Biochemist: The target is a bacterial SRPBCC domain-containing protein: MGNSSSTFEVRVTREFPVPVDSAYAAWTTPELLMQWWGPLGFTCPVANLDVRVGGVSLVAMRAPAQFGGGDMFNTWTYTLVDPPNRLEFEMRFTDANGEAISPADVGIPAGVPDTVPHVVTFASVGEGGSRLSVTEYGYTVEEARDGSQAGLDQCLDKLATLLGDGSTAAVDTRR

The starting nanobody is: QVQLQESGGGLVQAGGSLRLSCAASGNISPNDNMGWYRQAPGKEREFVAAILVFGLKFYADSVKGRFTISRDNAKNTVYLQMNSLKPEDTAVYYCASGDGEYWGQGTQVTVSS

A model of the two together, with the target as the first chain:
Amino acid sequence: MGNSSSTFEVRVTREFPVPVDSAYAAWTTPELLMQWWGPLGFTCPVANLDVRVGGVSLVAMRAPAQFGGGDMFNTWTYTLVDPPNRLEFEMRFTDANGEAISPADVGIPAGVPDTVPHVVTFASVGEGGSRLSVTEYGYTVEEARDGSQAGLDQCLDKLATLLGDGSTAAVDTRR
Amino acid sequence: QVQLQESGGGLVQAGGSLRLSCAASGNISPNDNMGWYRQAPGKEREFVAAILVFGLKFYADSVKGRFTISRDNAKNTVYLQMNSLKPEDTAVYYCASGDGEYWGQGTQVTVSS
Repeated sequence: MGNSSSTFEVRVTREFPVPVDSAYAAWTTPELLMQWWGPLGFTCPVANLDVRVGGVSLVAMRAPAQFGGGDMFNTWTYTLVDPPNRLEFEMRFTDANGEAISPADVGIPAGVPDTVPHVVTFASVGEGGSRLSVTEYGYTVEEARDGSQAGLDQCLDKLATLLGDGSTAAVDTRR
Repeated sequence: QVQLQESGGGLVQAGGSLRLSCAASGNISPNDNMGWYRQAPGKEREFVAAILVFGLKFYADSVKGRFTISRDNAKNTVYLQMNSLKPEDTAVYYCASGDGEYWGQGTQVTVSS
């Protein structure tokens, strides 16, 4: 029932010195996503993307070996794809085959829902810049929301490093 | 530019409890990954417990059910509550941050029978 008024949202906004197409490509190109998805110390060994409405991407983040290691898989099932400005998808926790599991099965604390809706927007700012906003819904415990937001912030710090030393050439669509 | 300082070690009888603290200062996020490791004399350093940015917690098999890691983000401090201590838990305990880039000086825990 996601509307019990007890839910908390993740909301993060970042600006990057790259065009919107470059920021969008970082979310929709496997080779790029694999460079930044996952908080500090994590890597992203799997990004099998199918970015279309009804498409299902399979992504993984790998915990650092010193913390026990292991891969955490998610599926992203897209409900809206509006290049280069907007993605909406539902994230679920899964095994390596994309079969749904509960967040508890991978050690995620209580308050993270089985399905986490995401809205990602990309807007032009200034000359050649972009603004990315990510909103996540459905957290039922404030600490769980806070932890997830911190994790997303760390992913976006890595994205800022990737985009700050140059945009991808594949997304120069300025005319 | 992260400094870590462990405290709370000491001598305790088997079956007893201790709470270790790791105070972090410098350029550190309150949600950075933090871990506890230990090294007994003549042995390699081994993983004990970690708390990650999602609140995800990991424990070595040898301490599961006895040790609990927690975090107080307002104080930039991570704790290790050690219950039902055994002589084999005797070691210098270290905290570490990030990918093991920063380490504390260690605190001695000695469990006597």

All structures and binding effects here are computed, not measured.

Numbering sequentially along each chain, is the mutant with D32T in CDR1 and A50L and L56F in CDR2 likely to be stickier?

Structural biologist: Binder A50 rests against target F67, while D32 grazes target Q154 and L56 grazes target M72 and V106 to I108. No, likely less sticky. No reliable bound arrangement emerges, and no single replacement can be blamed.

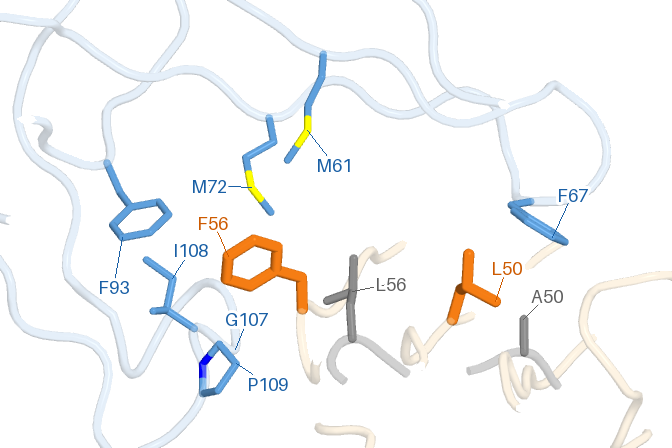
L56F and A50L near target M61, F67 and M72, with old side chains gray, new ones orange and target residues blue. Each close-up shows one of several predicted models, with close polar atoms joined by dashes; the description keeps to bonds found in a majority of the models.

Biochemist: Is binding lower or higher after L52K in CDR2?

Structural biologist: Binder L52 lies against target F42 and F67. Predicted binding is lower. The mutant's placement is uncertain, but burying a charge between those rings is probably costly.

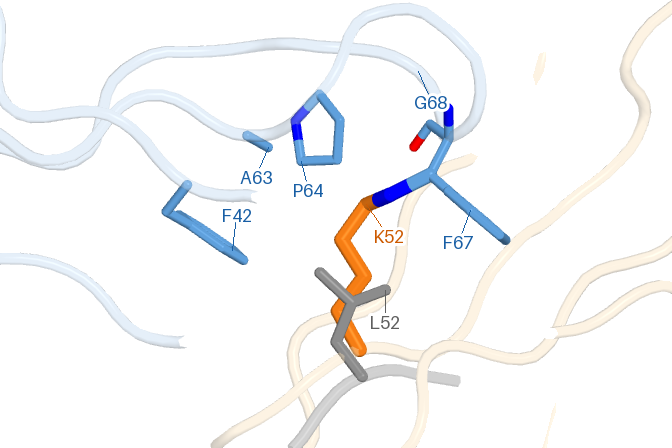
L52K beside target F42, P64 and F67.

Biochemist: What do N33I in CDR1, L52G and L56R do to affinity?

Structural biologist: Binder N33 and L52 share target F67, and L56 skims the loop around target G107. They lower predicted affinity, leaving no dependable pose. Glycine may remove useful hydrophobic bulk, though its effect isn't isolated.

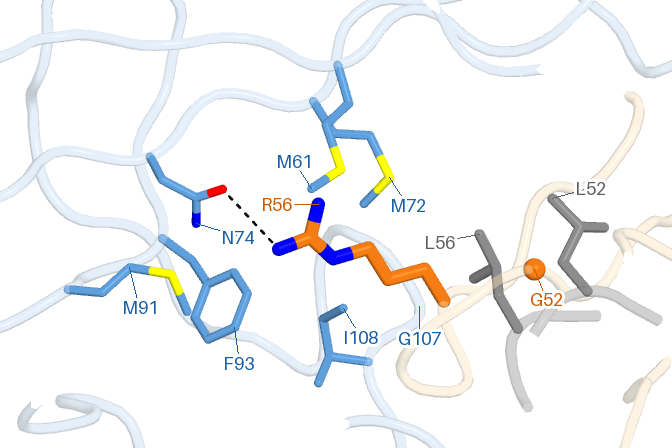
L56R and L52G with target M61, M72 and I108.

Biochemist: True or false: N31L in CDR1 would favor binding over the parent.

Structural biologist: Binder N31 touches A150 on a target helix. False; modelled binding is about the same, so the parent stays. Leucine finds no lasting contact, suggesting that hydrophobicity alone isn't enough here.

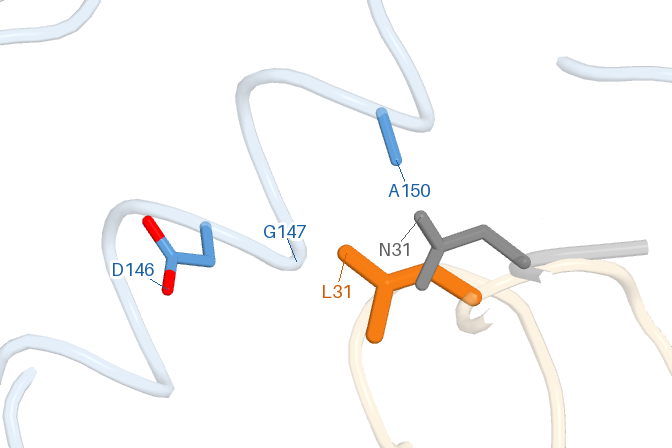
N31L near target D146, G147 and A150.

Biochemist: Do D32Y, L52N and, in CDR3, G100A favor binding or disfavor it?

Structural biologist: Binder D32 and G100 only brush target Q154 and Q66, respectively, while L52 meets the phenylalanines. They disfavor it in the prediction. The pose is unresolved, but polar asparagine plausibly suits those rings poorly.

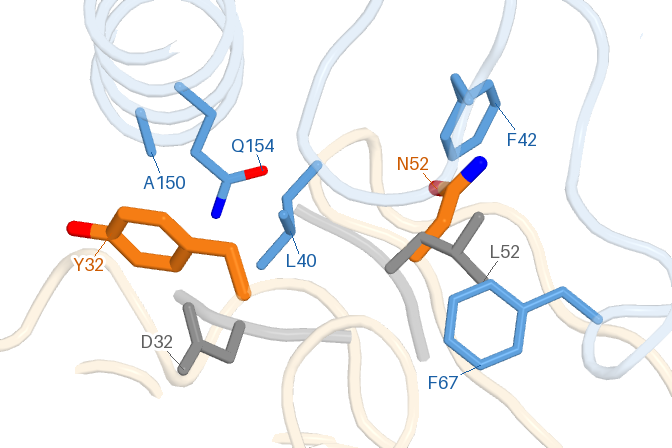
L52N and D32Y with target F42, F67 and Q154.

Biochemist: Is binding gained or reduced with M34L in CDR1 plus A50F and V53H in CDR2?

Structural biologist: Binder A50 contacts target F67, which M34 scarcely reaches, and V53 sits against target P39, A150 and G151. Predicted binding is reduced. The larger rings might crowd the interface, but there is no trustworthy pose to show it.

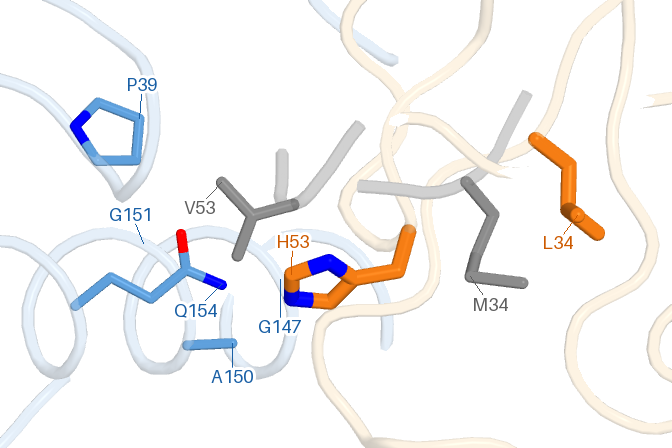
V53H and M34L with target P39, A150 and G151.

Biochemist: Is N33Y likely to make the binder stickier?

Structural biologist: Binder N33 leans on target F67. No, likely unchanged, and it isn't kept. Tyrosine still meets that ring, and binder F54 and F58 pick up target G147 and F42, respectively, without evident benefit.

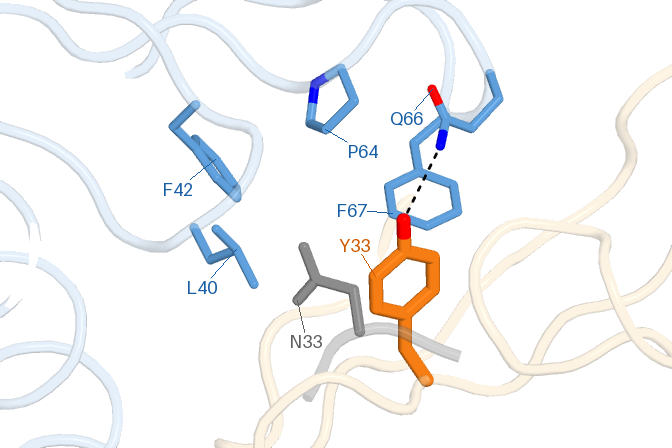
N33Y near target L40, F42 and F67.

Biochemist: Is binding lower or higher after N31G, A50G and, also in CDR2, F54Y?

Structural biologist: Binder N31 touches target A150, binder A50 touches target F67, and F54 nestles among target P39, M61, M72, S148 and G151. Neither; it is predicted to be essentially the same, so the starting design remains the parent. The glycines make only faint contact, while tyrosine keeps phenylalanine's partners, perhaps because the ring is preserved.

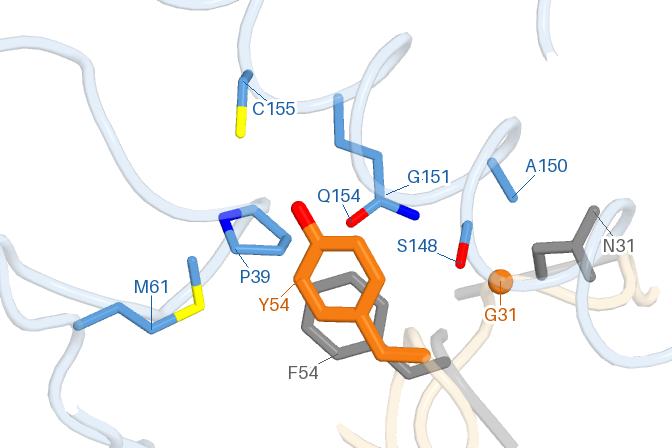
F54Y and N31G with target P39, M61, S148 and A150.

Biochemist: What does N31F do to affinity?

Structural biologist: Binder N31 rests only on target A150. The replacement raises predicted affinity, and this mutant becomes the parent. Phenylalanine spreads across target D146, G147 and A150, and binder N73 gains a hydrogen bond to target E143. A flat ring probably fits the shallow helix surface that glycine and alanine provide.

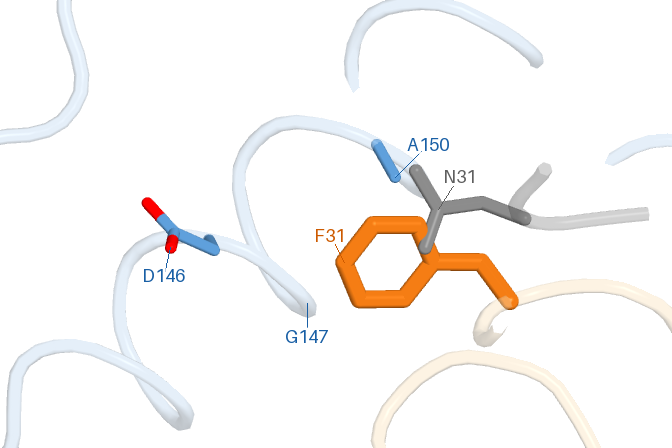
N31F beside target D146, G147 and A150.

Biochemist: True or false: the CDR2 replacements L52Y, F54V and G55Y would favor binding.

Structural biologist: Binder L52 meets target F42 and F67, F54 occupies the methionine-lined pocket, and G55 grazes target G107 and P109. False; they are expected to disfavor it. Both tyrosines make broad contacts, but V54 touches target E143 and G147 instead of the pocket, and binder F31 loses target D146 and G147. Those losses may outweigh the additions.

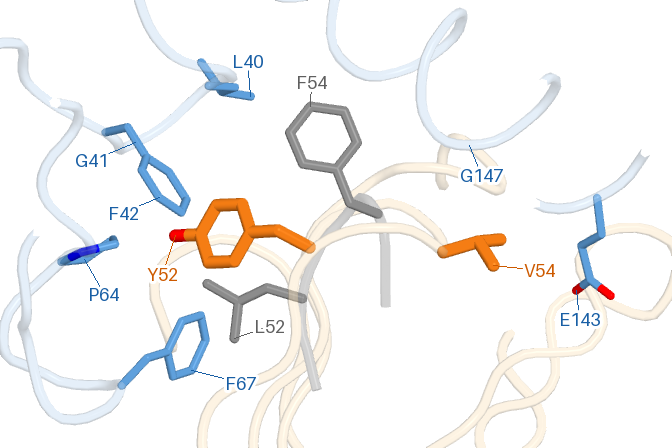
L52Y and F54V with target F42, F67, E143 and G147.

Biochemist: Does L52R favor binding or disfavor it?

Structural biologist: The parent's L52 still sits against target F42 and F67. Arginine strongly disfavors predicted binding, and no convincing pose appears. As with lysine, a charge seems unwelcome on this nonpolar patch.

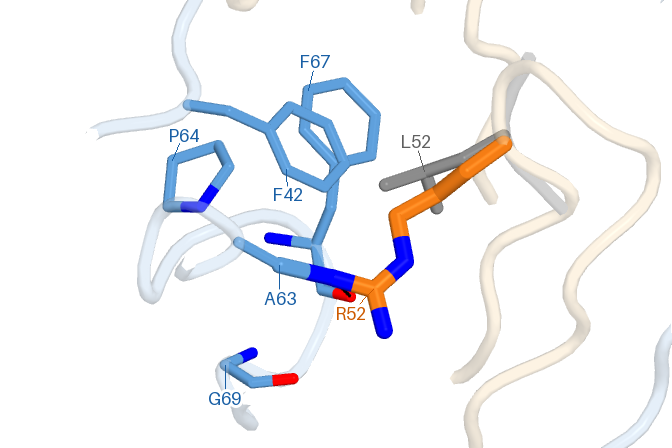
L52R near target F42, P64 and F67.

Biochemist: Is binding gained or reduced with L52I and F58N in CDR2, plus G100L?

Structural biologist: Binder L52 touches the same phenylalanines, F58 now lies on target A63 and G70, and G100 brushes target Q66. Gained, by a large predicted margin, and all three carry forward. Isoleucine retains both rings, N58 hydrogen-bonds to the backbone of target F67 and G69, and L100 covers target Q66 and F67. Binder K57 also gains a backbone hydrogen bond with target G107. A better grip on the target's loops may explain it, though the credit is shared.

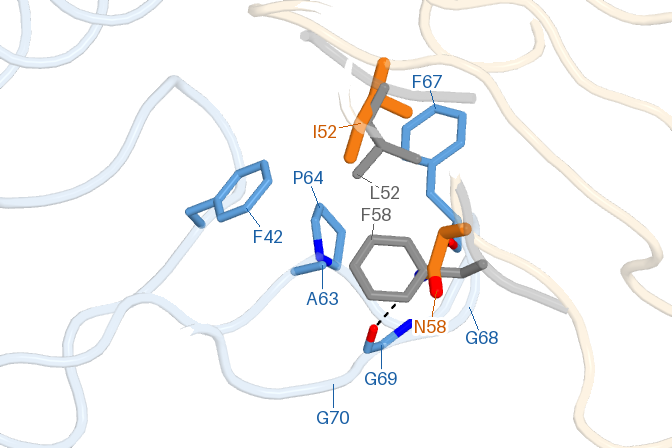
F58N and L52I with target F42, F67, G68 and G69.

Biochemist: Is F31H likely to make the binder stickier?

Structural biologist: Binder F31 covers target D146, G147 and A150. Yes, likely stickier, making this the parent. Histidine keeps target D146 and A150, and binder V53 trades target A150 for F42. A polar ring may be a better neighbor for the aspartate.

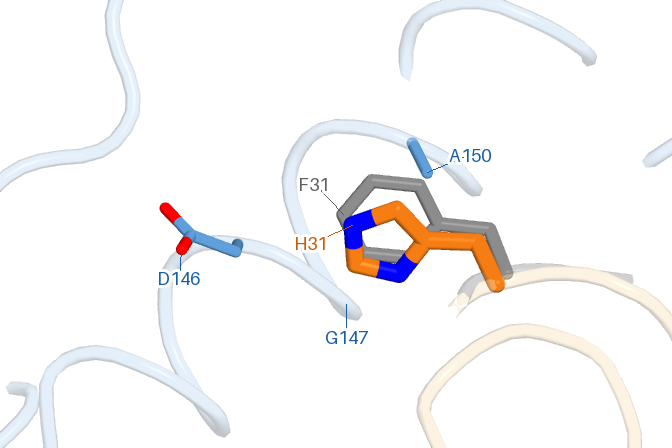
F31H beside target D146, G147 and A150.

Biochemist: Is binding lower or higher after H31A?

Structural biologist: Binder H31 rests on target D146 and A150. Predicted binding is much lower, so histidine stays. Alanine touches target A150 and Q154 but misses D146. Although binder D32 gains a hydrogen bond to target Q154, F54 loses target P39 and G151, and K57 loses its backbone bond. In this parent, the ring may help seat CDR2 as well.

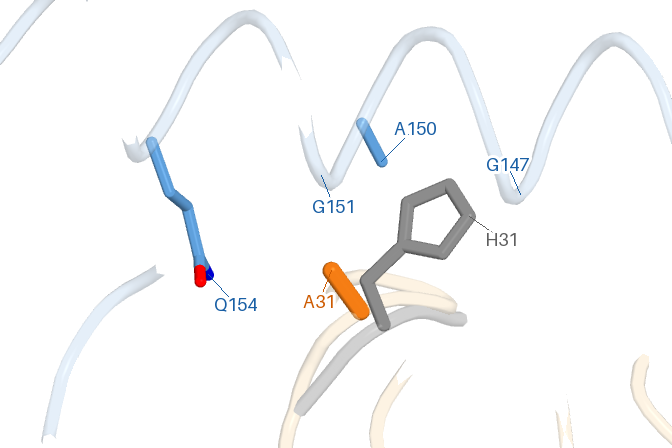
H31A near target A150 and Q154, with the old binder laid onto the new pose.

Biochemist: What do N33Q, F54W and, in CDR3, D99N do to affinity?

Structural biologist: Binder N33 contacts target F67, D99 just skims it, and F54 sits among target P39, M61, M72 and G151. They sharply lower computed affinity. Glutamine keeps its partner, N99 has no stable contact, and tryptophan holds the pocket while adding hydrogen bonds to the backbone of target G147 and S148. These contacts don't explain the drop.

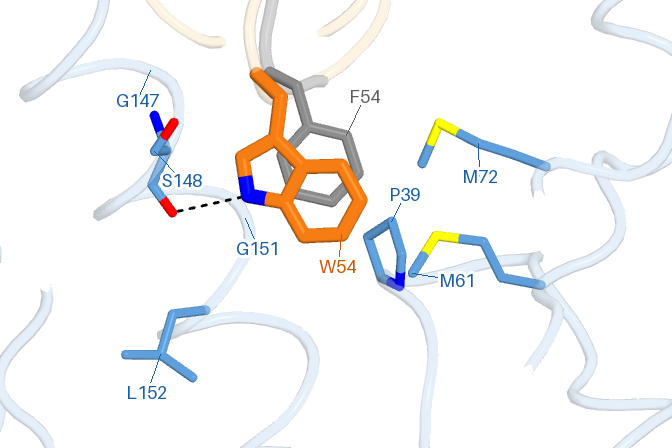
F54W among target P39, M61, M72, G147 and S148.

Biochemist: True or false: H31A, L56I and, in CDR3, G98N would favor binding over the parent.

Structural biologist: Binder H31 touches target D146 and A150, L56 touches target G107, and G98 grazes target F67. True, according to the prediction, and all three are kept. The pose shifts: A31 meets target A150 and Q154, I56 meets target M72 and I108, and N98 reaches target L40. Binder D32 and N33 gain hydrogen bonds to target Q154 and the L40 backbone, respectively, while I52 loses target F67 and F54 loses target P39 and M61. Since H31A alone fares badly, one or both companions probably compensate through the new seating.

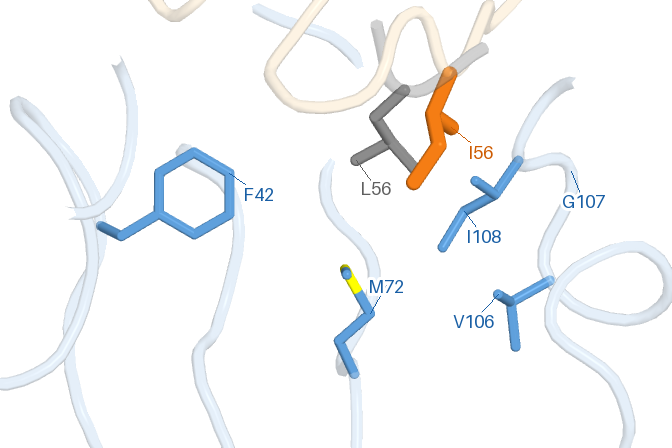
L56I near target M72, G107 and I108.

Biochemist: Which design is best overall?

Structural biologist: That mutant, which is predicted to bind far better than the start. It carries N31A, L52I, L56I, F58N, G98N and G100L: QVQLQESGGGLVQAGGSLRLSCAASGNISPADNMGWYRQAPGKEREFVAAIIVFGIKNYADSVKGRFTISRDNAKNTVYLQMNSLKPEDTAVYYCASNDLEYWGQGTQVTVSS

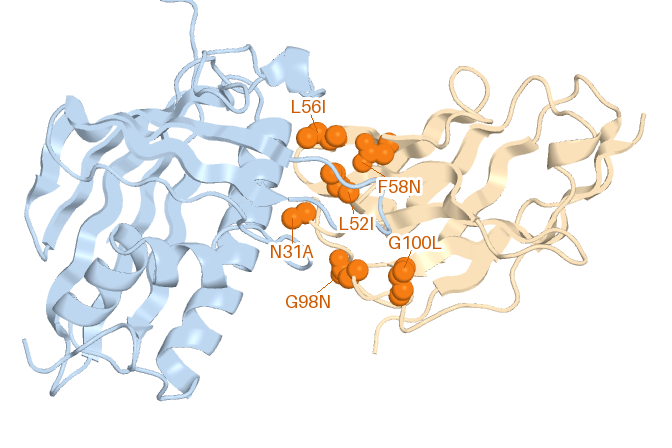
The final complex, with the target pale blue, the binder pale orange and side chains that differ from the start as orange spheres.

Biochemist: So what does this target want from a binder?

Structural biologist: The predictions favor nonpolar packing bordered by hydrogen bonds to the target's backbone. Binder F47, A50 and L100 surround target F67, while N33, Y37 and N58 bond to the backbone of target L40, Q66 and F67, respectively. In CDR2, they favor leucine or isoleucine at 52 and valine at 53 against target F42, with phenylalanine at 54 and isoleucine at 56 against target M72 and I108. Tyrosine also seems tolerated at 54.

Binder position 31 depends on context: histidine or phenylalanine suits the target helix, while alanine succeeds only alongside I56 and N98. Above all, the predictions argue against a positive charge at 52. Bulky residues at 50, and valine or tryptophan at 54, also look unfavorable, though that evidence comes only from combined replacements.